# Nanobody variants against a Bacillaceae CYTH domain-containing protein

Target sequence: MQEIEIEFKNILNEKQYNQLREKWFNDQEPKKQTNYYFETDDFQLKNHQSALRIRKKNDQYIATLKQPRDEGLLETHDQLTDDEANQWFDNQVILKENIQKQLSPLNIDLDQINYKGELTTYRLEKSVNNFIVVLDYSRYNGVEDFELEIESPLYQEGKAFFEQILDEHNIEKQPSINKIQRFFNTLE

Starting nanobody (VHH) sequence: QVQLVESGGGLVQPGGSLRLSCAASGFTTESAEINWVRQPPGKGLEWVSGIMQRYNIGTYADSVEGRFTIIRDNDKKMVYLQMTSLKTEDTAVYYCAKDLVGSGGRLEELLKESSEGQGTQVTVSS

Here is the predicted structure of the unmutated complex.
């Protein structure tokens, strides 16, 4: 299964996170999710601007490959059984149909993809018109960070809404790097 | 160094309420998470709820959301699970455990390293 994701992200400090949580999510509790990241030791996926993860939410494991597109990201999904996910965690990464199709044409040593660690996120999200407003508190490798994300069906509308939220809350726009890159930056 | 001991289980009828306690001894950091995990009869472990101590953020499995509330008392070094609207499928041995990060999602390994108690039995029966 594939989809296009258009998203706008901004790193927050703790004060900004608290302000947004109070303003937008006062009546909600976060949902816990865990991302398990996979890569080669020499970053062959990153060198093809790709990222591979398993996400556990409740009792479901979904493998996702993220790849660049002109606007947004192409996400390719394969559902995993518990046994399949455990194989990946034990460094026996056997790609499923959808992800294998996307990675096979790349010059990547697929047998060198291994489990690299986990990132736990406490996510708040709500729909606002056609947008999804996401507020993330994440913990990984002894550090933590906070992030605002806007998901949108259209690029220009999403950008305008994202910039409106930042302006309304006096948040400086800061270049966003994805969670997997932040995760690996803490490993060196 | 963190030792977690569960108490407060018992027999209750469907629709009833019960409060479980988790006594934490030793040092815990503000960024640590305390979790409730349960084992239904003849089944594997499942995660129930967690509290992120720094921001007092409670999280819940879908099956218990709206019915259970996780509560922290720092002065008494206690974490509680307030259960309401109990169902027969909530029958289980309940354990508290520290941080799930680093376990690879394997609850058995986490409990092996963090829980000192034998859990507390909750039985929901007519």
């Amino acid at each position: 299964m594939q989809e296009i994701e258009i998203e706008f992200k901004n790193i927050l400090n703790e004060k900004q996170y608290n302000q947004l949580r109070e303003k937008w999510f006062n009546d909600q509790e976060p949902k816990k999710q865990t991302n398990y990241y996979f890569e080669t030791d020499d970053f062959q996926l990153k060198n093809h601007q790709s990222a591979l993860r398993i996400r556990k939410k409740n009792d479901q494991y979904i493998a996702t490959l993220k790849q660049p597109r002109d606007e947004g990201l192409l996400e390719t999904h394969d559902q995993l059984t518990d046994d399949e996910a455990n194989q990946w965690f034990d460094n026996q990464v056997i790609l499923k149909e959808n992800i294998q199709k996307q990675l096979s044409p790349l010059n990547i040593d697929l047998d060198q993809i291994n489990y690299k660690g986990e990132l736990t996120t406490y996510r708040l999200e709500k729909s606002v018109n056609n947008f999804i407003v996401v507020l993330d508190y994440s913990r990984y490798n002894g550090v933590e960070d906070f992030e605002l994300e806007i998901e949108s069906p259209l690029y220009q509308e999403g950008k305008a809404f994202f910039e409106q939220i930042l302006d309304e809350h006096n948040i400086e726009k800061q270049p966003s790097i994805n969670k997997i890159q932040r995760f690996f930056n803490t490993l060196e | 160094q963190v030792q977690l001991v569960e108490s407060g289980g018992g027999l209750v009828q469907p629709g009833g309420s019960l409060r479980l306690s988790c006594a934490a001894s030793g040092f815990t950091t503000e960024s640590a998470e305390i979790n409730w995990v349960r084992q239904p009869p003849g089944k594997g472990l499942e995660w129930v709820s967690g509290i992120m101590q720094r921001y007092n953020i409670g999280t819940y499995a879908d099956s218990v959301e709206g019915r259970f509330t996780i509560i922290r008392d720092n002065d008494k070094k206690m974490v509680y699970l307030q259960m309401t609207s109990l169902k027969t499928e909530d029958t289980a041995v309940y354990y508290c455990a520290k941080d799930l990060v680093g376990s690879g999602g394997r609850l058995e390994e986490l409990l092996k390293e963090s829980s000192e108690g034998q859990g507390t039995q909750v039985t929901v029966s007519s």

The site on this CYTH domain-containing protein spans several strands and the adjoining helices and loops. The target's strands present the aromatic residues Y122, Y137 and F146 among charged ones, including K31, K32, E118, R139 and E144. Its helices contribute E14, Y17, R21 and D90, and a loop supplies P30.

All structures and outcomes described here are computed, and none comes from a binding experiment. Residues are numbered sequentially along each chain, without an antibody numbering scheme. Each variant is made from and compared with the baseline, the best design up to that point.

## The CDR2 tip and the CDR3 edge

What happens when binder Y55 loses its hydroxyl in Y55F? The mutation is predicted to stabilize the complex. Y55 hydrogen-bonds to target E14 and rests against target E14, Y137 and F146. F55 gives up that bond but keeps the packing, adds target Y17 and makes a backbone hydrogen bond to target R21. Elsewhere, binder I57 reaches target Y122, while binder W47 and T59 lose touch with target K32 and P30, respectively.

This largely aromatic patch appears to suit a nonpolar side chain better than one tipped with a hydroxyl. Y55F enters the baseline.

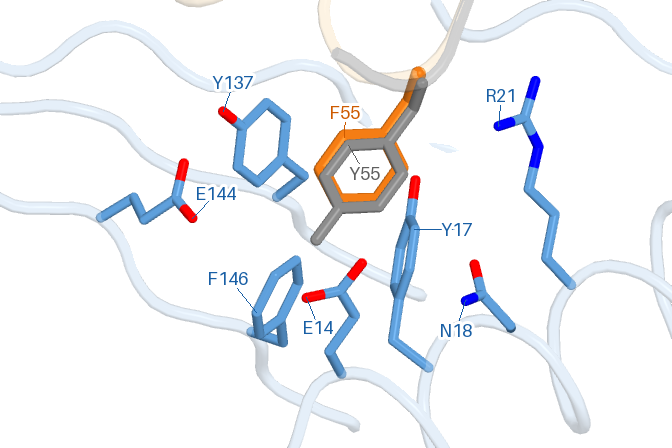
Y55F is shown with the old side chain in gray, the new one in orange and target residues, including E14, Y17, Y137 and F146, in blue. Only one of the repeated predictions is pictured each time, with dashes for its possible hydrogen bonds; the description keeps to bonds found in a majority of the models.

How does G104D, which places an acid in the binder's CDR3, fare? Predicted binding is reduced. G104 only grazes target Y36, Y115 and E118, whereas D104 sits against target Y36. Binder W47 and I57 gain contacts with target K32 and R21, but binder S31 loses a backbone hydrogen bond to target R139. The carboxylate finds no charged partner, and the loop may also miss the flexibility of glycine. G104 stays.

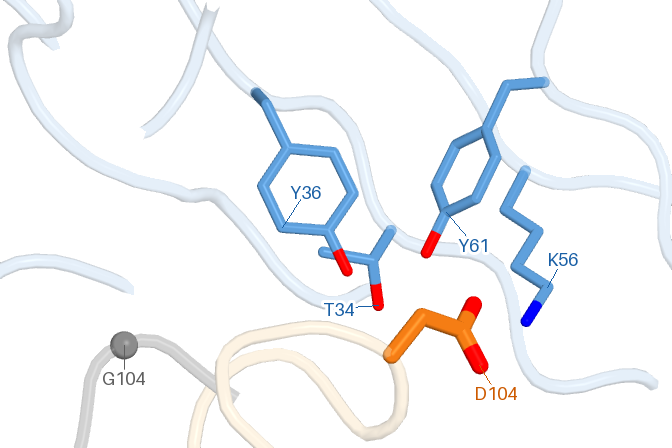
G104D appears near target T34, Y36, K56 and Y61, with the old binder laid onto the new pose.

## Around target Y122 and Y137

What follows if E33L swaps a binder carboxylate for a hydrocarbon side chain? The variant is strongly disfavored by the calculation. E33 forms a salt bridge with target K32 and a hydrogen bond with target Y122. Leucine can make neither and instead lies against target Y122 and R139. The pose shifts, and binder M52, R54 and F55 each lose a contact.

Nonpolar contact seems a poor substitute for an acid that satisfies both a lysine and a tyrosine. The baseline keeps E33.

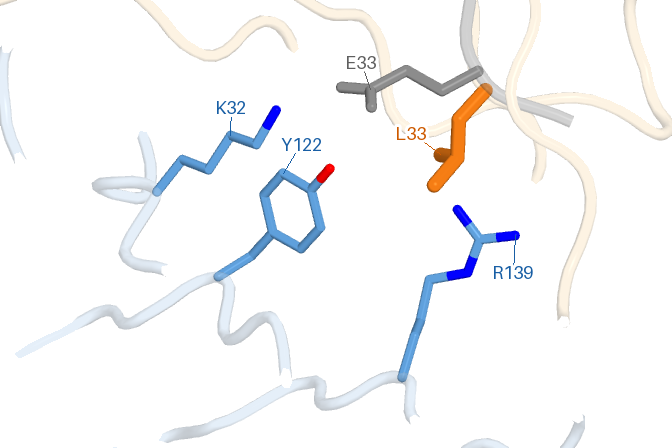
E33L is drawn with target K32, Y122 and R139.

How does the complex respond to M52V, a shorter side chain in the binder's CDR2? Predicted binding is improved. M52 stretches across target Y122, Y137 and R139, while V52 touches only Y122. Target R139 now meets binder A32 and forms a salt bridge with binder E33, although it loses its hydrogen bond to the backbone of binder S31. Binder I57 trades target Y122 for R21.

One reading is that the smaller residue leaves room for the target arginine to pair with the binder's acid, which outweighs the lost packing. M52V is carried forward.

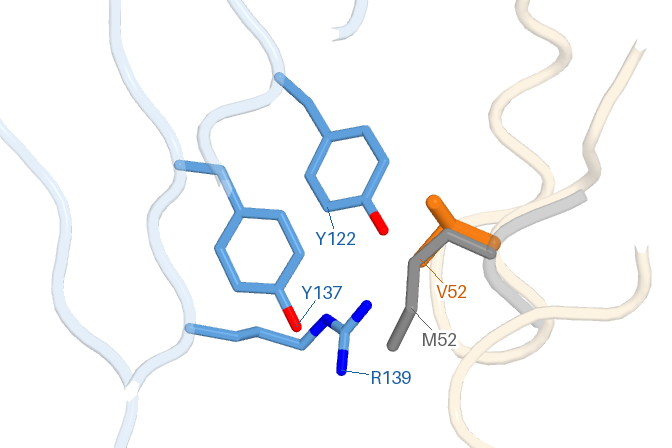
M52V is shown beside target Y122, Y137 and R139.

What does removing the ring at binder position 55 with F55L do? This variant is predicted to bind more tightly. Like phenylalanine, leucine contacts target E14, Y137 and F146, and its backbone hydrogen-bonds to target R21, but it does not reach target Y17. Binder V52 picks up target Y137, the backbone of binder N56 bonds to target R21, and binder I57 returns from target R21 to Y122.

An aromatic ring is apparently unnecessary, and the more compact leucine may let its neighbors settle closer. The baseline now carries M52V/Y55L relative to the start.

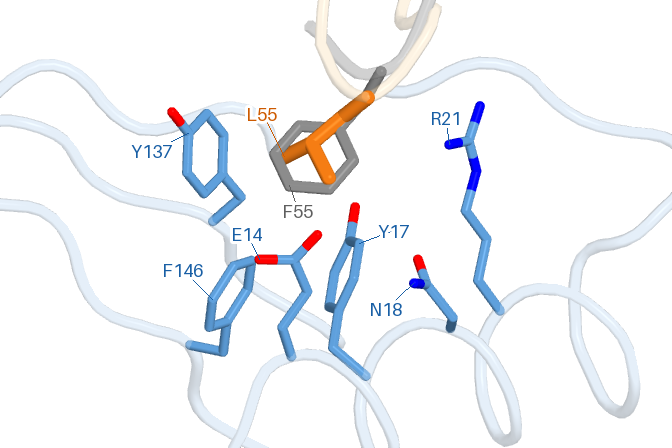
F55L is seen among target E14, Y17, N18, R21, Y137 and F146.

Does S31D, an added acid in the binder's CDR1, make a difference? Predicted binding is essentially unchanged. S31 has no consistent partner in this baseline, and D31 merely brushes target R139 without forming a salt bridge. Elsewhere, binder D62 loses its salt bridge with target K31, and binder E46 comes near the like-charged target D59. An acid in the general vicinity of an arginine does not seem to be enough, and S31 is retained.

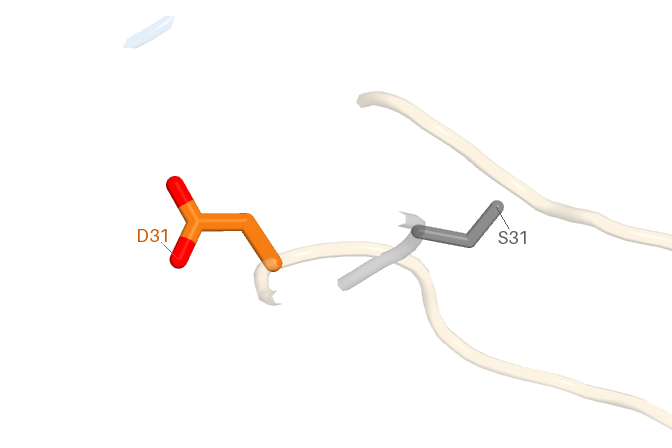
S31D is shown with the old binder laid onto the new pose and no target residue close enough to draw.

What is the effect of E33W, which puts a large aromatic group at binder position 33? It is predicted to destabilize the complex severely. Tryptophan spreads over target T120, Y122, Y137 and R139, but the glutamate's salt bridges to target K32 and R139 and its hydrogen bond to target Y122 disappear. The binder repositions: its T59 hydrogen-bonds to the target backbone at P30 and K32, while its L55 and N56 lose their backbone bonds to target R21.

Two very different hydrophobic residues fare badly here, which suggests that the carboxylate is what matters. E33 remains.

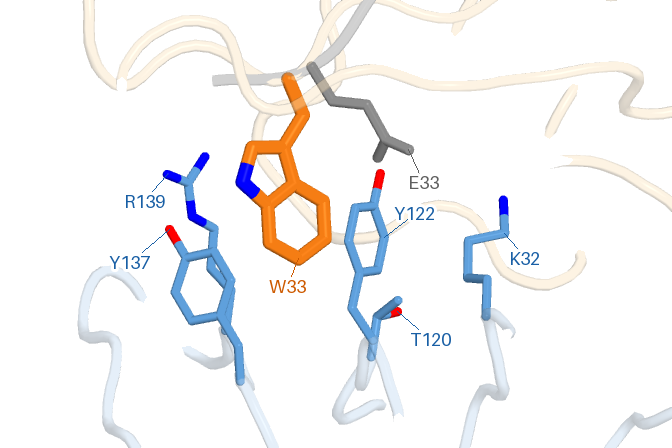
E33W is drawn with target K32, T120, Y122, Y137 and R139.

## The flanks near target E118 and E14

Binder V101 lies against target E118, so what does a positive charge from V101R bring? The calculation has no clear preference. R101 forms no salt bridge with that glutamate, leaving it and making a backbone-to-backbone hydrogen bond with target N141. The backbones of binder D99 and L100 bond to target R139, and that of binder G102 switches from target E118 to T120. Binder R106 loses its salt bridge with target D90. These gains and losses may simply cancel, and V101 stays.

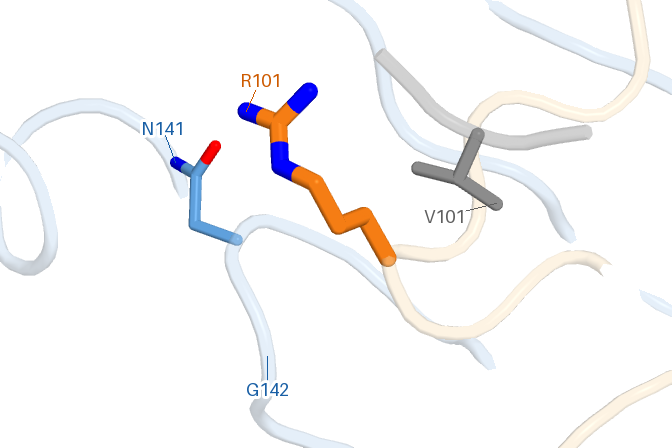
V101R appears by target N141 and G142, with the old binder laid onto the new pose.

And how does lysine behave there, in V101K? Predicted binding stays about level with the baseline. K101 gives up the valine's contact with target E118 and only skims target R139, Y140 and N141. CDR3 exchanges the same backbone bonds as with arginine, and the salt bridges from binder R106 to target D90 and binder D62 to target K31 are lost. Neither basic residue pairs with the nearby acid, and the mutation is not kept.

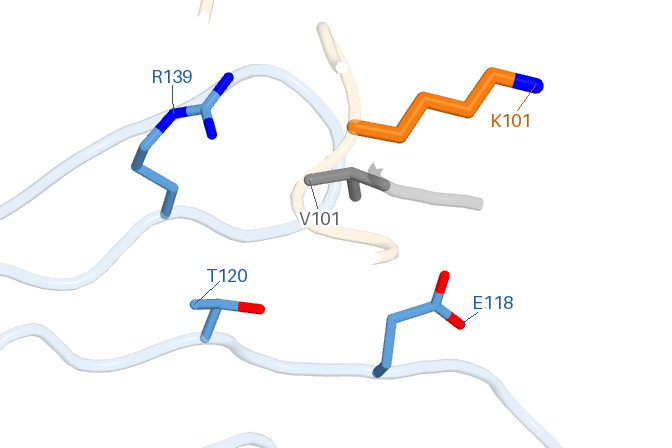
V101K is shown with target E118, T120 and R139.

What happens when L55I replaces the binder's leucine with its isomer? The variant is predicted to bind far more weakly. I55 keeps target Y137 and the backbone bond to target R21, and touches target Y17, but it loses target E14 and F146. Binder N56 also loses its bond to target R21, and binder I57 moves from target Y122 to R21. New packing by binder R54 on target Y137 and E144 does not compensate.

Tyrosine, phenylalanine and leucine all branch farther from the backbone than isoleucine, and all reach target F146. Shape therefore seems to matter as well as hydrophobicity. L55 is retained.

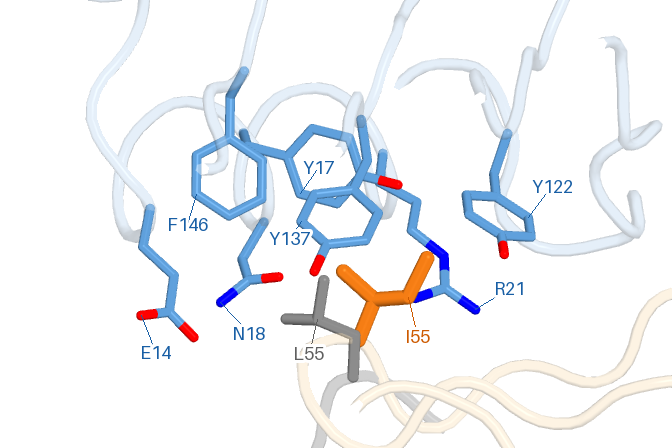
L55I is seen with target residues including E14, Y17, R21, Y137 and F146.

How does R54Y, next door in the binder, compare? It is disfavored by the calculation. R54 forms salt bridges with target E14 and E144, whereas Y54 hydrogen-bonds to and leans on E144 alone. A neutral side chain probably complements this pair of acids less well than a positive one, and R54 stays.

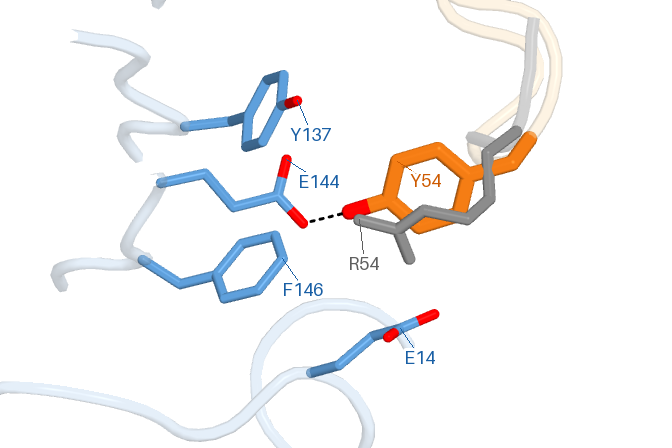
R54Y is drawn with target E14, Y137, E144 and F146.

## CDR3 beside target E118 and R139

What does one more carbon do in the binder mutation V101I? It leaves predicted binding much the same. Isoleucine rests on target E118 just as valine does, and the added bulk finds no new partner. The baseline is unaltered.

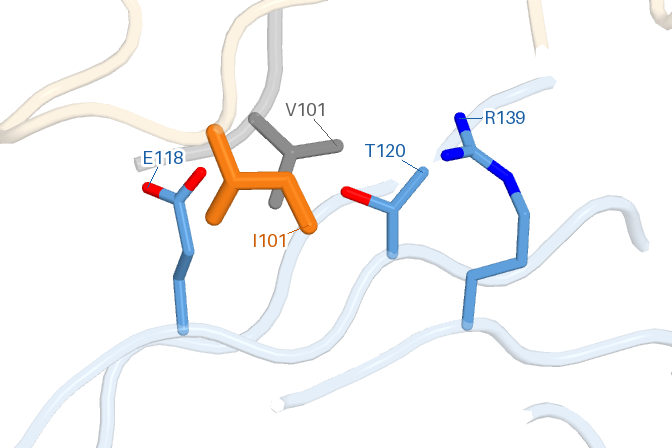
V101I is shown near target E118, T120 and R139.

Does lengthening a binder acid with D99E matter? The mutation is roughly neutral in the calculation. Both aspartate and glutamate form a salt bridge with target R139, whose flexible side chain can presumably accommodate either length. D99 is kept.

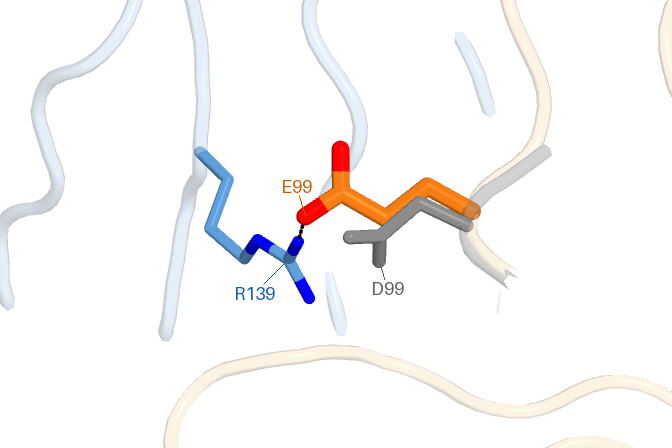
D99E appears alongside target R139.

## From target R21 and P30 across to R139

What comes of introducing a ring into the binder with N56Y? The predicted stability of the complex hardly changes. Either residue hydrogen-bonds to target R21 through its backbone, which would explain why exchanging the side chain has so little effect. N56 remains.

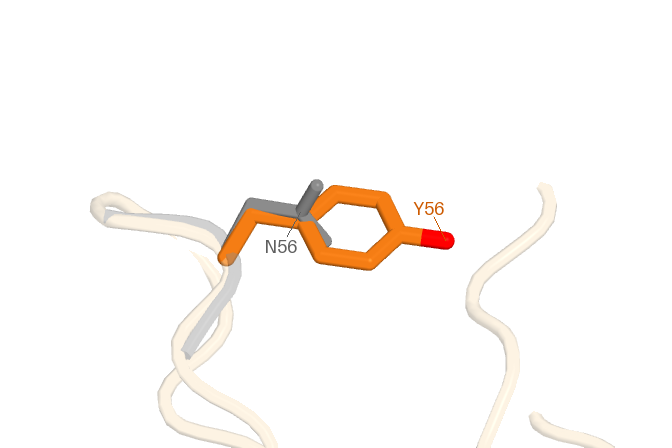
N56Y is shown with no target residue near enough to be drawn.

How does trimming binder I57 with I57V turn out? Predicted binding is reduced. Isoleucine spans target P30, Y122 and Y137, but valine reaches only P30. Binder L55 also loses its packing with target E14 and F146 and its backbone bond to target R21, and binder E65 approaches the like-charged target E29. The extra carbon of isoleucine may help seat this whole stretch of CDR2. I57 stays.

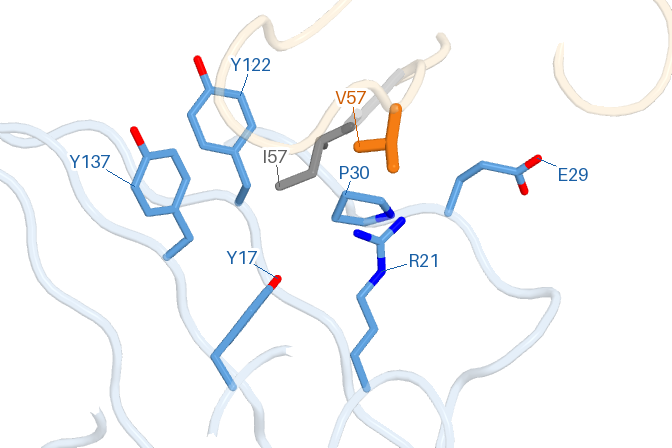
I57V is drawn with target residues including E29, P30, Y122 and Y137.

What about enlarging the same binder residue with I57Y? This mutation is predicted to destabilize the complex. Y57 keeps target P30 and both contacts and hydrogen-bonds to target Y17 and R21, but it leaves target Y122 and Y137. Binder L55 again loses target E14, F146 and R21, while gaining target Y17.

The smaller and larger replacements share these losses, suggesting that the fit of isoleucine is worth more than the new hydrogen bonds. The baseline keeps I57.

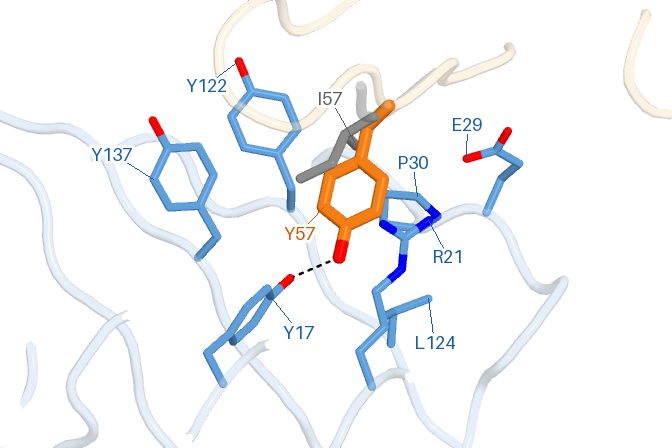
I57Y is seen among target residues including Y17, R21, P30, Y122 and Y137.

How does V101L in the binder's CDR3 fare? It is predicted to bind about as tightly as the baseline. Leucine preserves the valine's contact with target E118 and adds one with target R139, with no evident benefit. V101 is retained.

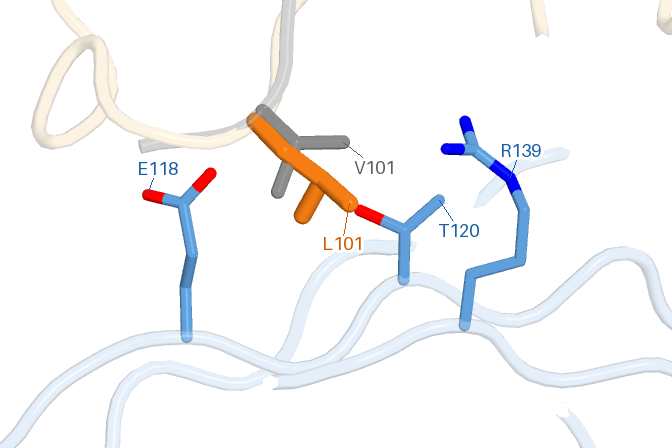
V101L is shown beside target E118, T120 and R139.

## The interface as a whole

The best design overall is M52V/Y55L. It is predicted to bind far more tightly than the starting nanobody, and its interface is modelled with confidence.

Its sequence is: QVQLVESGGGLVQPGGSLRLSCAASGFTTESAEINWVRQPPGKGLEWVSGIVQRLNIGTYADSVEGRFTIIRDNDKKMVYLQMTSLKTEDTAVYYCAKDLVGSGGRLEELLKESSEGQGTQVTVSS

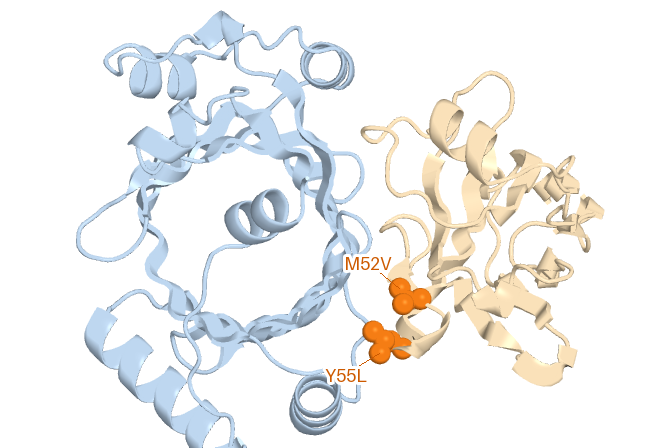
The whole final complex is shown with the target in pale blue, the binder in pale orange and the side chains changed by M52V/Y55L as orange spheres.

The predictions favor a binder that combines well-placed charges with a closely fitted nonpolar CDR2. Binder position 33 calls for glutamate, which engages target K32, R139 and Y122, and position 54 for arginine, which pairs with target E14 and E144. Against the target's Y122, Y137 and F146, the preferred binder residues are a compact valine at 52, leucine at 55 and isoleucine at 57. Either acid at binder position 99 can pair with target R139. Binder D62, E65 and R106 supply further salt bridges, though no variant tests them directly.

The calculation most strongly disfavors hydrophobic replacements for binder E33 and the beta-branched isoleucine at 55. It also disfavors tyrosine at 54, valine or tyrosine at 57, and aspartate in place of G104. The substitutions tried at binder positions 31, 56 and 101 are tolerated but offer no predicted gain.